Researcher: How does a nanobody hold a surface that mixes small alanines and greasy leucines with acidic side chains and an exposed loop? That is the problem posed by this site on a reactive intermediate/imine deaminase from Actinomycetes.

The target sequence is: MSDVVRTQFADGRTRPYSASAAAGGTIFLCGQVPTRADGTTPADIAGQVRQAFDNLEAVLAEAGSTLSHLLKLTVYLADLDEFDAYNAAYLARLEGHPLPPRTTVQVAGFRGDKRIEIDAVAASTT

The starting nanobody is: EVQLVESGGGTVQPGGSLRLSCEVSGTYRGILLMGWDRQAPGKQRELVATIIGGVSIIYADSVKGRFAISRDKDKNTVYLEMNNLKPEDTAVYYCDVFYIGDPDDIVRSSWGQGTQVTVSS

Folding the sequences together gives this model.
Amino acid sequence: MSDVVRTQFADGRTRPYSASAAAGGTIFLCGQVPTRADGTTPADIAGQVRQAFDNLEAVLAEAGSTLSHLLKLTVYLADLDEFDAYNAAYLARLEGHPLPPRTTVQVAGFRGDKRIEIDAVAASTT
Amino acid sequence: EVQLVESGGGTVQPGGSLRLSCEVSGTYRGILLMGWDRQAPGKQRELVATIIGGVSIIYADSVKGRFAISRDKDKNTVYLEMNNLKPEDTAVYYCDVFYIGDPDDIVRSSWGQGTQVTVSS
């Protein structure tokens, strides 16, 4: 039976899902949305990309990993017409890191004013 | 490591045109994005135009329809054709690149030293 280690959210709120779950050195993270600590969301896709990755990085750190240890990214966009702006912000945000395997698709929608959500799998650094 | 060589700046009258160029050389696994930023005196640096993967293009709203970015298919050279220039286009224009490092595969960026564009009557 493999041991599963879970992390919870830093804000202390109980949610019907964990922030991450890991087994065998592989970490699965909950979807990362571009919500700031004050509950607001950046207005444009480039700002939302930066914020979603900042949030991803924070959850990775709590789980014992980094942006350099991503094994897979799945990116959901509200609108593929924003792909080029998303892609430019993504490349800029990953400066200093290797590029992980990535899938990007458009979804039917998000709640509120979100334009992006990031689903990630990472390797433990320990 | 990469080097950027910019050229094509100068002084023109309002309504005039300039073509900037930037050649990327050095050691890298691949170029992810090339583009141009500018900084006017007392202003923050702003994106002007970016080409991603050689085909995807982003322009700042203030230059759409007047500026055109392009890349030489056989070389890592990016061009910025600037038409109908206005006094507010006066700035130092910087070539930039994001690339995949060799051999470490790390995303890196580099900036040119800049070329002055002056639009005055």

Modeller: All the structures and outcomes here are computed predictions about the interface, not measurements. Numbering is sequential along each chain, with no antibody scheme. The target offers a helical stretch from D84 to L94, then a loop from E95 to L99. Every replacement is in the binder, and each variant is compared with the reference, the best design so far.

Researcher: Would I57Y, D105Y and S109N together compromise the binder's hold?

Modeller: Yes, severely, by the prediction. No reliable pose emerges. In the reference, S109 in CDR3 hydrogen-bonds to the target's E95, while I57 in CDR2 and D105 in CDR3 only graze the target. Lost bonding or added bulk could be responsible, but the replacements cannot be separated.

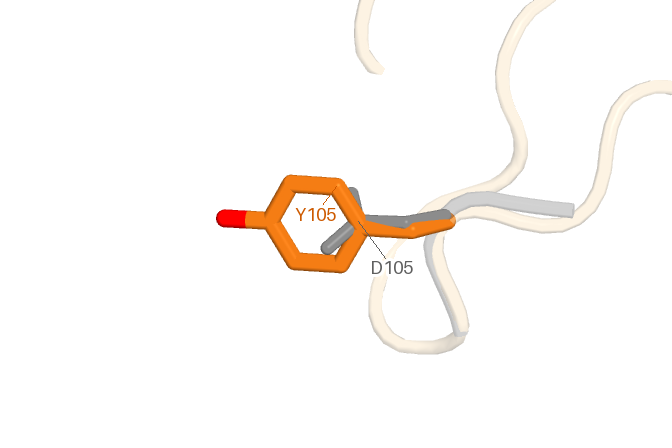
D105Y is overlaid on the reference pose, with the old side chain gray, the new one orange, and no target residue (blue in these close-ups) near enough to draw. Only one of the repeated predictions is pictured each time, with dashes for its possible hydrogen bonds; a bond that most other predictions lack is treated as absent in the text.

Researcher: Suppose L33M and I52K are introduced. What happens to binding?

Modeller: It probably weakens sharply, and the model cannot place the binder with confidence. L33 in CDR1 and I52 in CDR2 both rest on the target's A88. A lysine charge may be unwelcome beside that methyl group, though the methionine could contribute too.

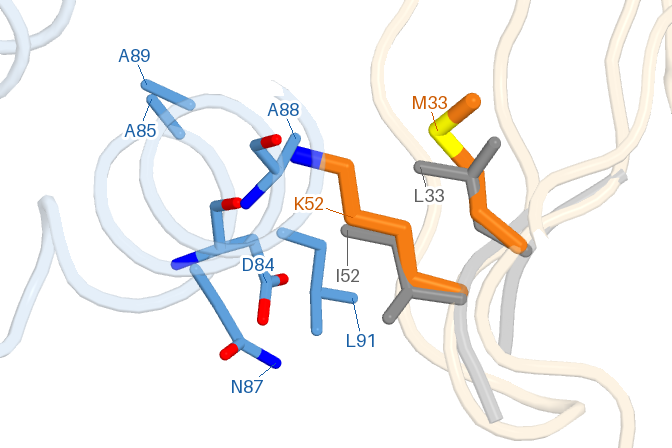
I52K and L33M are overlaid on the reference pose near target residues D84, A85, N87, A88, A89 and L91.

Researcher: My colleague expects the I106Q variant to bind more poorly than the reference. Is that so?

Modeller: Yes, it is predicted to bind far more poorly, with no dependable pose. I106 in CDR3 lies against the target's G96, H97 and P98. Glutamine presumably gives up that nonpolar packing without an adequate substitute.

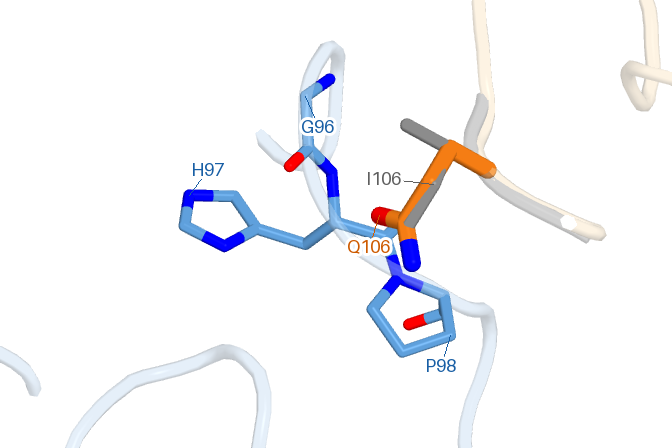
I106Q is overlaid on the reference pose beside the target's G96, H97 and P98.

Researcher: Would I106R with S109R loosen the hold?

Modeller: Unlikely; it probably tightens, and this variant becomes the reference. R106 keeps the loop packing and adds hydrogen bonds to the target's S68 and the backbone of G96. Arginine's long stem and polar tip may do both jobs where glutamine cannot. R109 packs against the target's E95 in place of serine's hydrogen bonds, and the binder's F98 loses contact with E95. Neither arginine can be credited alone.

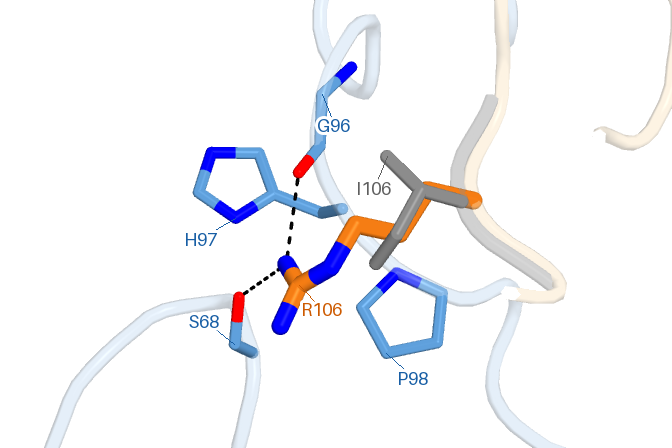
I106R is shown with the target's S68, G96, H97 and P98.

Researcher: What if V107H is introduced?

Modeller: Binding is expected to fall steeply, and no convincing pose remains. V107 in CDR3 nestles against the target's L94, E95 and L99, while its backbone hydrogen-bonds to that of G96 and H97. A larger, polar ring may prevent the backbones from meeting.

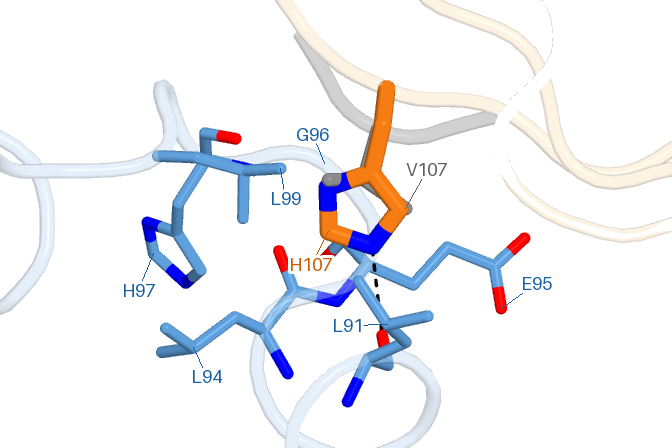
V107H is shown with the target's L91, L94 to H97, and L99.

Researcher: Does the S56G variant bind more poorly, as my colleague supposes?

Modeller: No, it is predicted to bind more strongly and becomes the reference. S56 in CDR2 hydrogen-bonds to the target's D84, whereas glycine hardly reaches it. The contacts don't explain the gain; perhaps glycine lets the loop settle more comfortably.

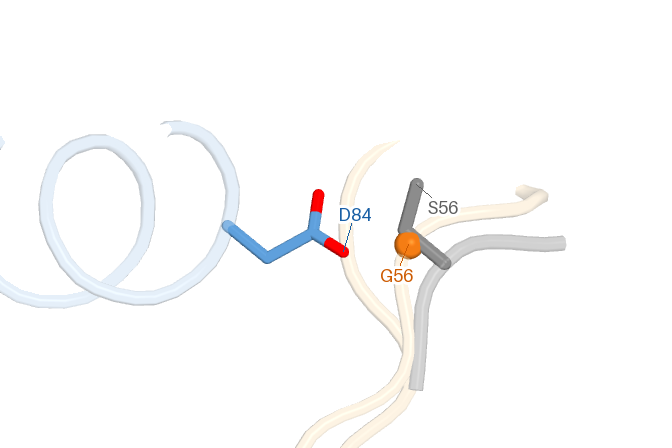
S56G is shown beside the target's D84.

Researcher: Would I52V, I58V and F98Y together compromise the hold?

Modeller: Unlikely; the modelled hold tightens, so all three carry forward. V52 keeps isoleucine's contacts with the target's D84, N87 and A88, and V58 in CDR2 adds A85 to its contact with D84. In CDR3, Y98 keeps the target's A92 and trades L91 for E95, while the binder's L33 also leaves L91. Shorter side chains may fit the helix more closely, but no replacement is isolated.

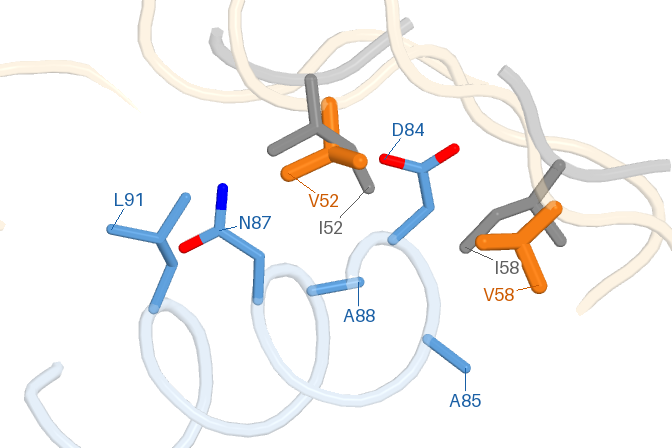
I52V and I58V are shown against the target's D84, A85, N87, A88 and L91.

Researcher: Suppose D105N is introduced. What happens?

Modeller: Probably little change in binding, so the reference stays. Aspartate brushes the target's P98, and asparagine brushes H97 and P98. The charge seems to matter little at this edge of the interface.

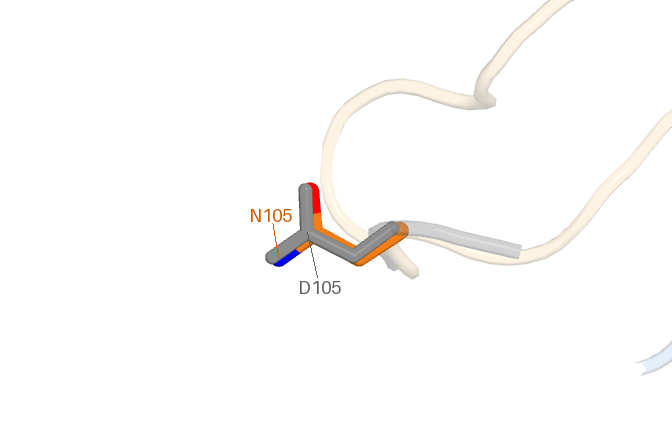
D105N is shown with no target residue near enough to draw.

Researcher: Is my colleague right to expect poorer binding from Y98S?

Modeller: Yes, the prediction is weaker binding. Tyrosine covers the target's A92 and E95, while serine makes no lasting contact. The binder's L33 regains the target's L91, but that apparently cannot make up for the ring.

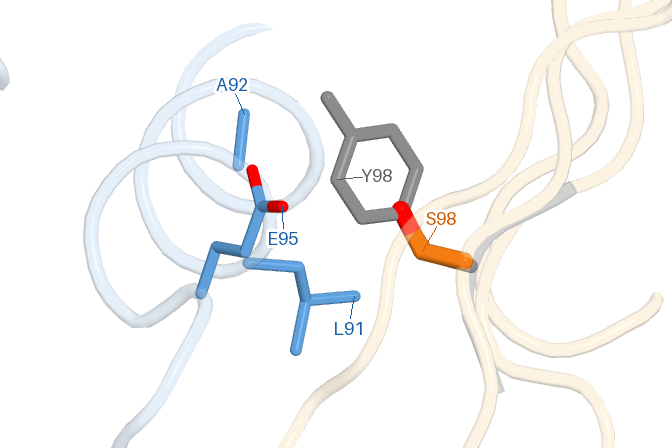
Y98S is shown with the target's L91, A92 and E95.

Researcher: Would L32E, V107I and R109N weaken the hold?

Modeller: Yes, probably drastically, leaving no trustworthy pose. L32 in CDR1 sits on the target's L91 and L99, an unpromising place for a carboxylate. Isoleucine could also crowd the snug site of V107, and asparagine may miss the target's E95. Any of them might contribute.

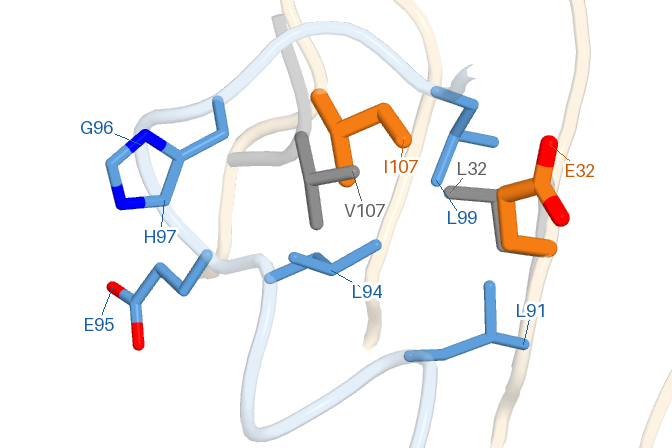
V107I and L32E are overlaid on the reference pose by the target's L91, L94 to H97, and L99.

Researcher: What would L33F do to binding?

Modeller: It would probably weaken it. Leucine packs against the target's A88, but phenylalanine only skims it despite being larger. Shape seems to count here as well as greasiness.

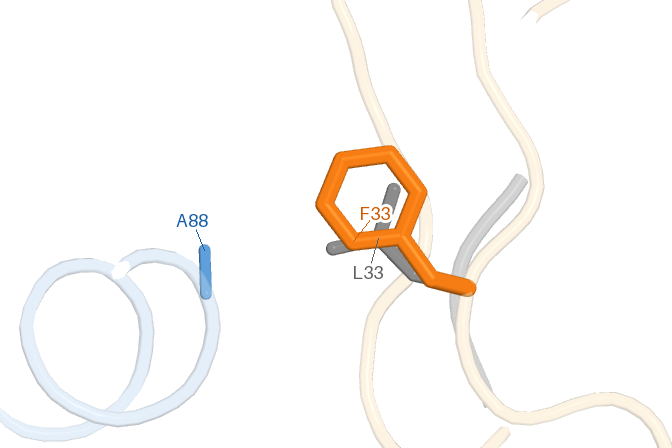
L33F is shown beside the target's A88.

Researcher: My colleague thinks G56H binds more poorly than the reference. Do the predictions agree?

Modeller: Yes, the predicted loss is large. Histidine packs against the target's D84, which glycine only grazes, and the binder's L33 and Y98 gain the target's L91. However, the binder's V52 loses D84, N87 and A88. The ring may prop CDR2 away from the helix, consistent with glycine also outperforming serine.

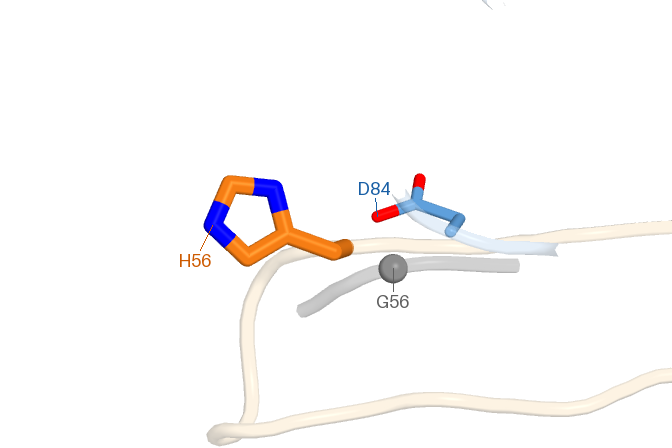
G56H is shown beside the target's D84.

Researcher: Would I57R, D105Y and V107S compromise the hold?

Modeller: Yes, very likely by a wide margin, and the pose becomes uncertain. Serine would remove much of V107's nonpolar surface from the target's L94 and L99. The other two add bulk at marginal positions, so the cause remains unresolved.

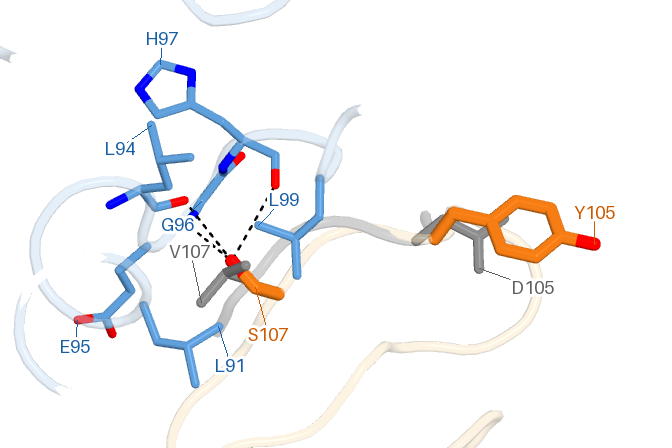
V107S and D105Y are shown with the target's L91, L94 to H97, and L99.

Researcher: Suppose L33K and V52I are introduced. What follows?

Modeller: Binding probably weakens greatly. K33 only brushes the target's A88 and L91, I52 loses the target's N87, and the binder's Y98 shifts from E95 to L91. Isoleucine served at 52 in earlier references, so I suspect the charge on a nonpolar patch, though it is not isolated.

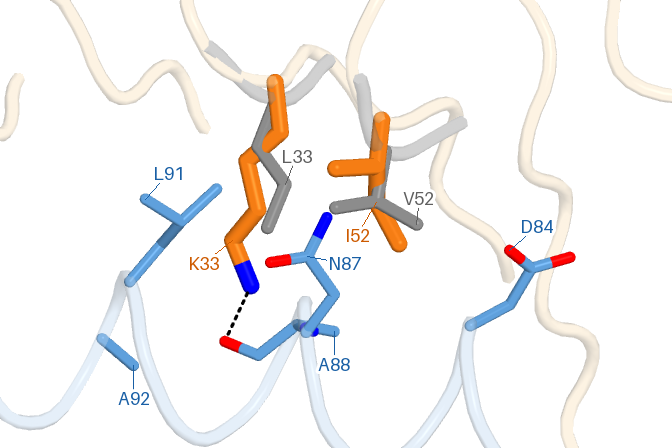
V52I and L33K are shown with the target's D84, N87, A88, L91 and A92.

Researcher: Does V55S with I100L bind more poorly, as my colleague expects?

Modeller: No, computed binding improves, making this the reference. In CDR3, I100 has by now no stable contact, whereas L100 reaches the target's L99. Position 55 in CDR2 makes no steady contact with either side chain. The leucine packing is a plausible cause, but serine could help indirectly.

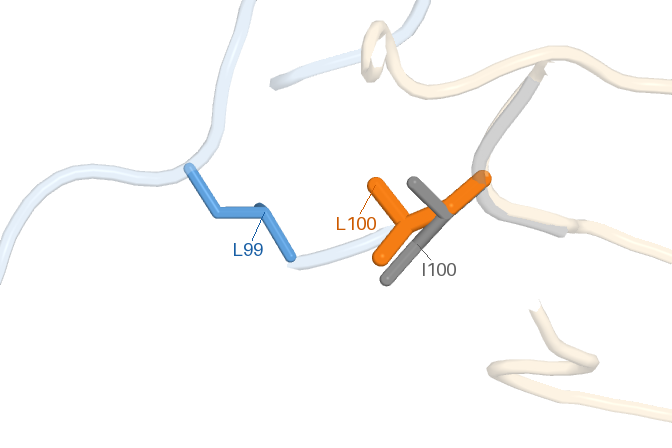
I100L is shown beside the target's L99.

Researcher: Would P103G, D105N and R109H loosen the hold?

Modeller: Unlikely; it probably stays about the same, and the reference is kept. Position 103 in CDR3 stays clear of the target, 105 remains peripheral, and histidine packs against the target's E95 as arginine does. Arginine therefore seems dispensable at 109.

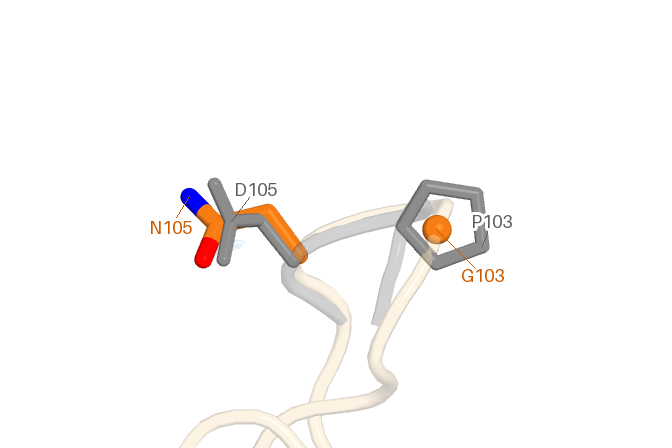
D105N and P103G are shown with no target residue near enough to draw.

Researcher: What happens with V52T, V107L and R109K?

Modeller: Binding is expected to drop heavily. T52 loses the target's D84 and A88 and scarcely meets N87. L107 keeps valine's contacts, backbone bonds included, and adds the target's L91, while K109 stays on E95. Elsewhere, the binder's L32, V58 and Y98 lose the target's L99, A85 and E95 respectively, with Y98 moving onto L91. Threonine's polarity or leucine's bulk may unseat the binder.

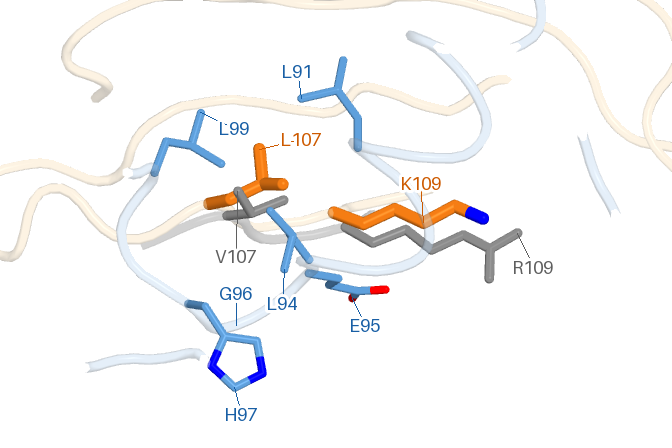
V107L and R109K are shown with the target's L91, L94 to H97, and L99.

Researcher: My colleague expects poorer binding from L32Y, V52I and R106D. Is that true?

Modeller: Yes, far poorer in the prediction, with no credible pose. Aspartate lacks arginine's reach and its donors for the target's S68 and G96 backbone. Tyrosine may also crowd the target's L91 and L99, and I52 adds bulk by the helix, so the blame cannot be assigned.

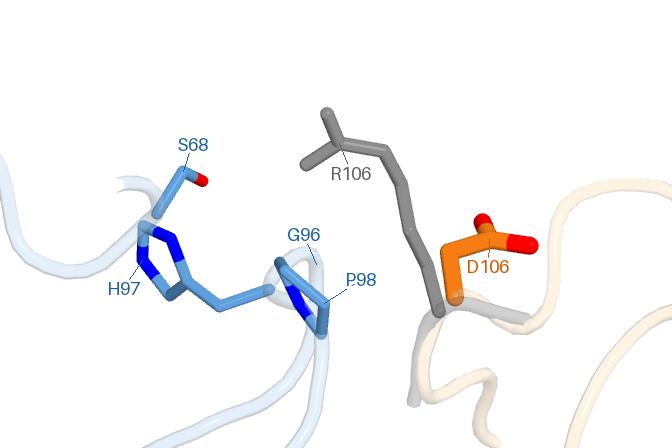
R106D is overlaid on the reference pose by the target's S68, G96, H97 and P98.

Researcher: Which design comes out best overall?

Modeller: The one carrying I52V, V55S, S56G, I58V, F98Y, I100L, I106R and S109R. It is predicted to bind far better than the start, with a confidently modelled interface.

Its sequence is: EVQLVESGGGTVQPGGSLRLSCEVSGTYRGILLMGWDRQAPGKQRELVATIVGGSGIVYADSVKGRFAISRDKDKNTVYLEMNNLKPEDTAVYYCDVYYLGDPDDRVRRSWGQGTQVTVSS

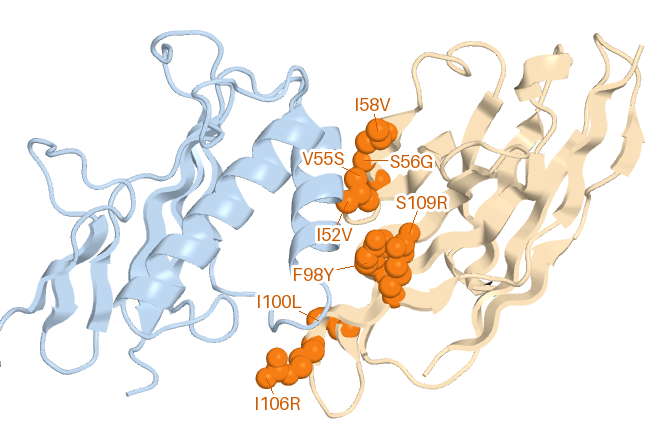
The final complex shows the target in pale blue, the binder in pale orange, and side chains that differ from the start as orange spheres.

Researcher: So what does this target want from a binder?

Modeller: Along the target's helix, the predictions favor modest nonpolar side chains: the binder's L33 and V52 over A88, and V58 by D84 and A85. They favor glycine at binder position 56, next to I57, whose backbone bonds to D84, and an aromatic ring at 98 over the target's A92 and E95.

At the target's loop, they favor the binder's L32 and L100 against L99, compact V107 with its backbone paired to G96 and H97, and R106 packing along the loop while bonding to S68 and G96. Binder position 109 takes arginine or histidine against E95, and 103 and 105 tolerate the small changes that keep their bulk down.

They disfavor bulk at binder positions 33, 56 and 107, serine at 98, and glutamine at 106. Charges at 32, 33 or 52 also look best avoided, though that evidence comes only from combined replacements.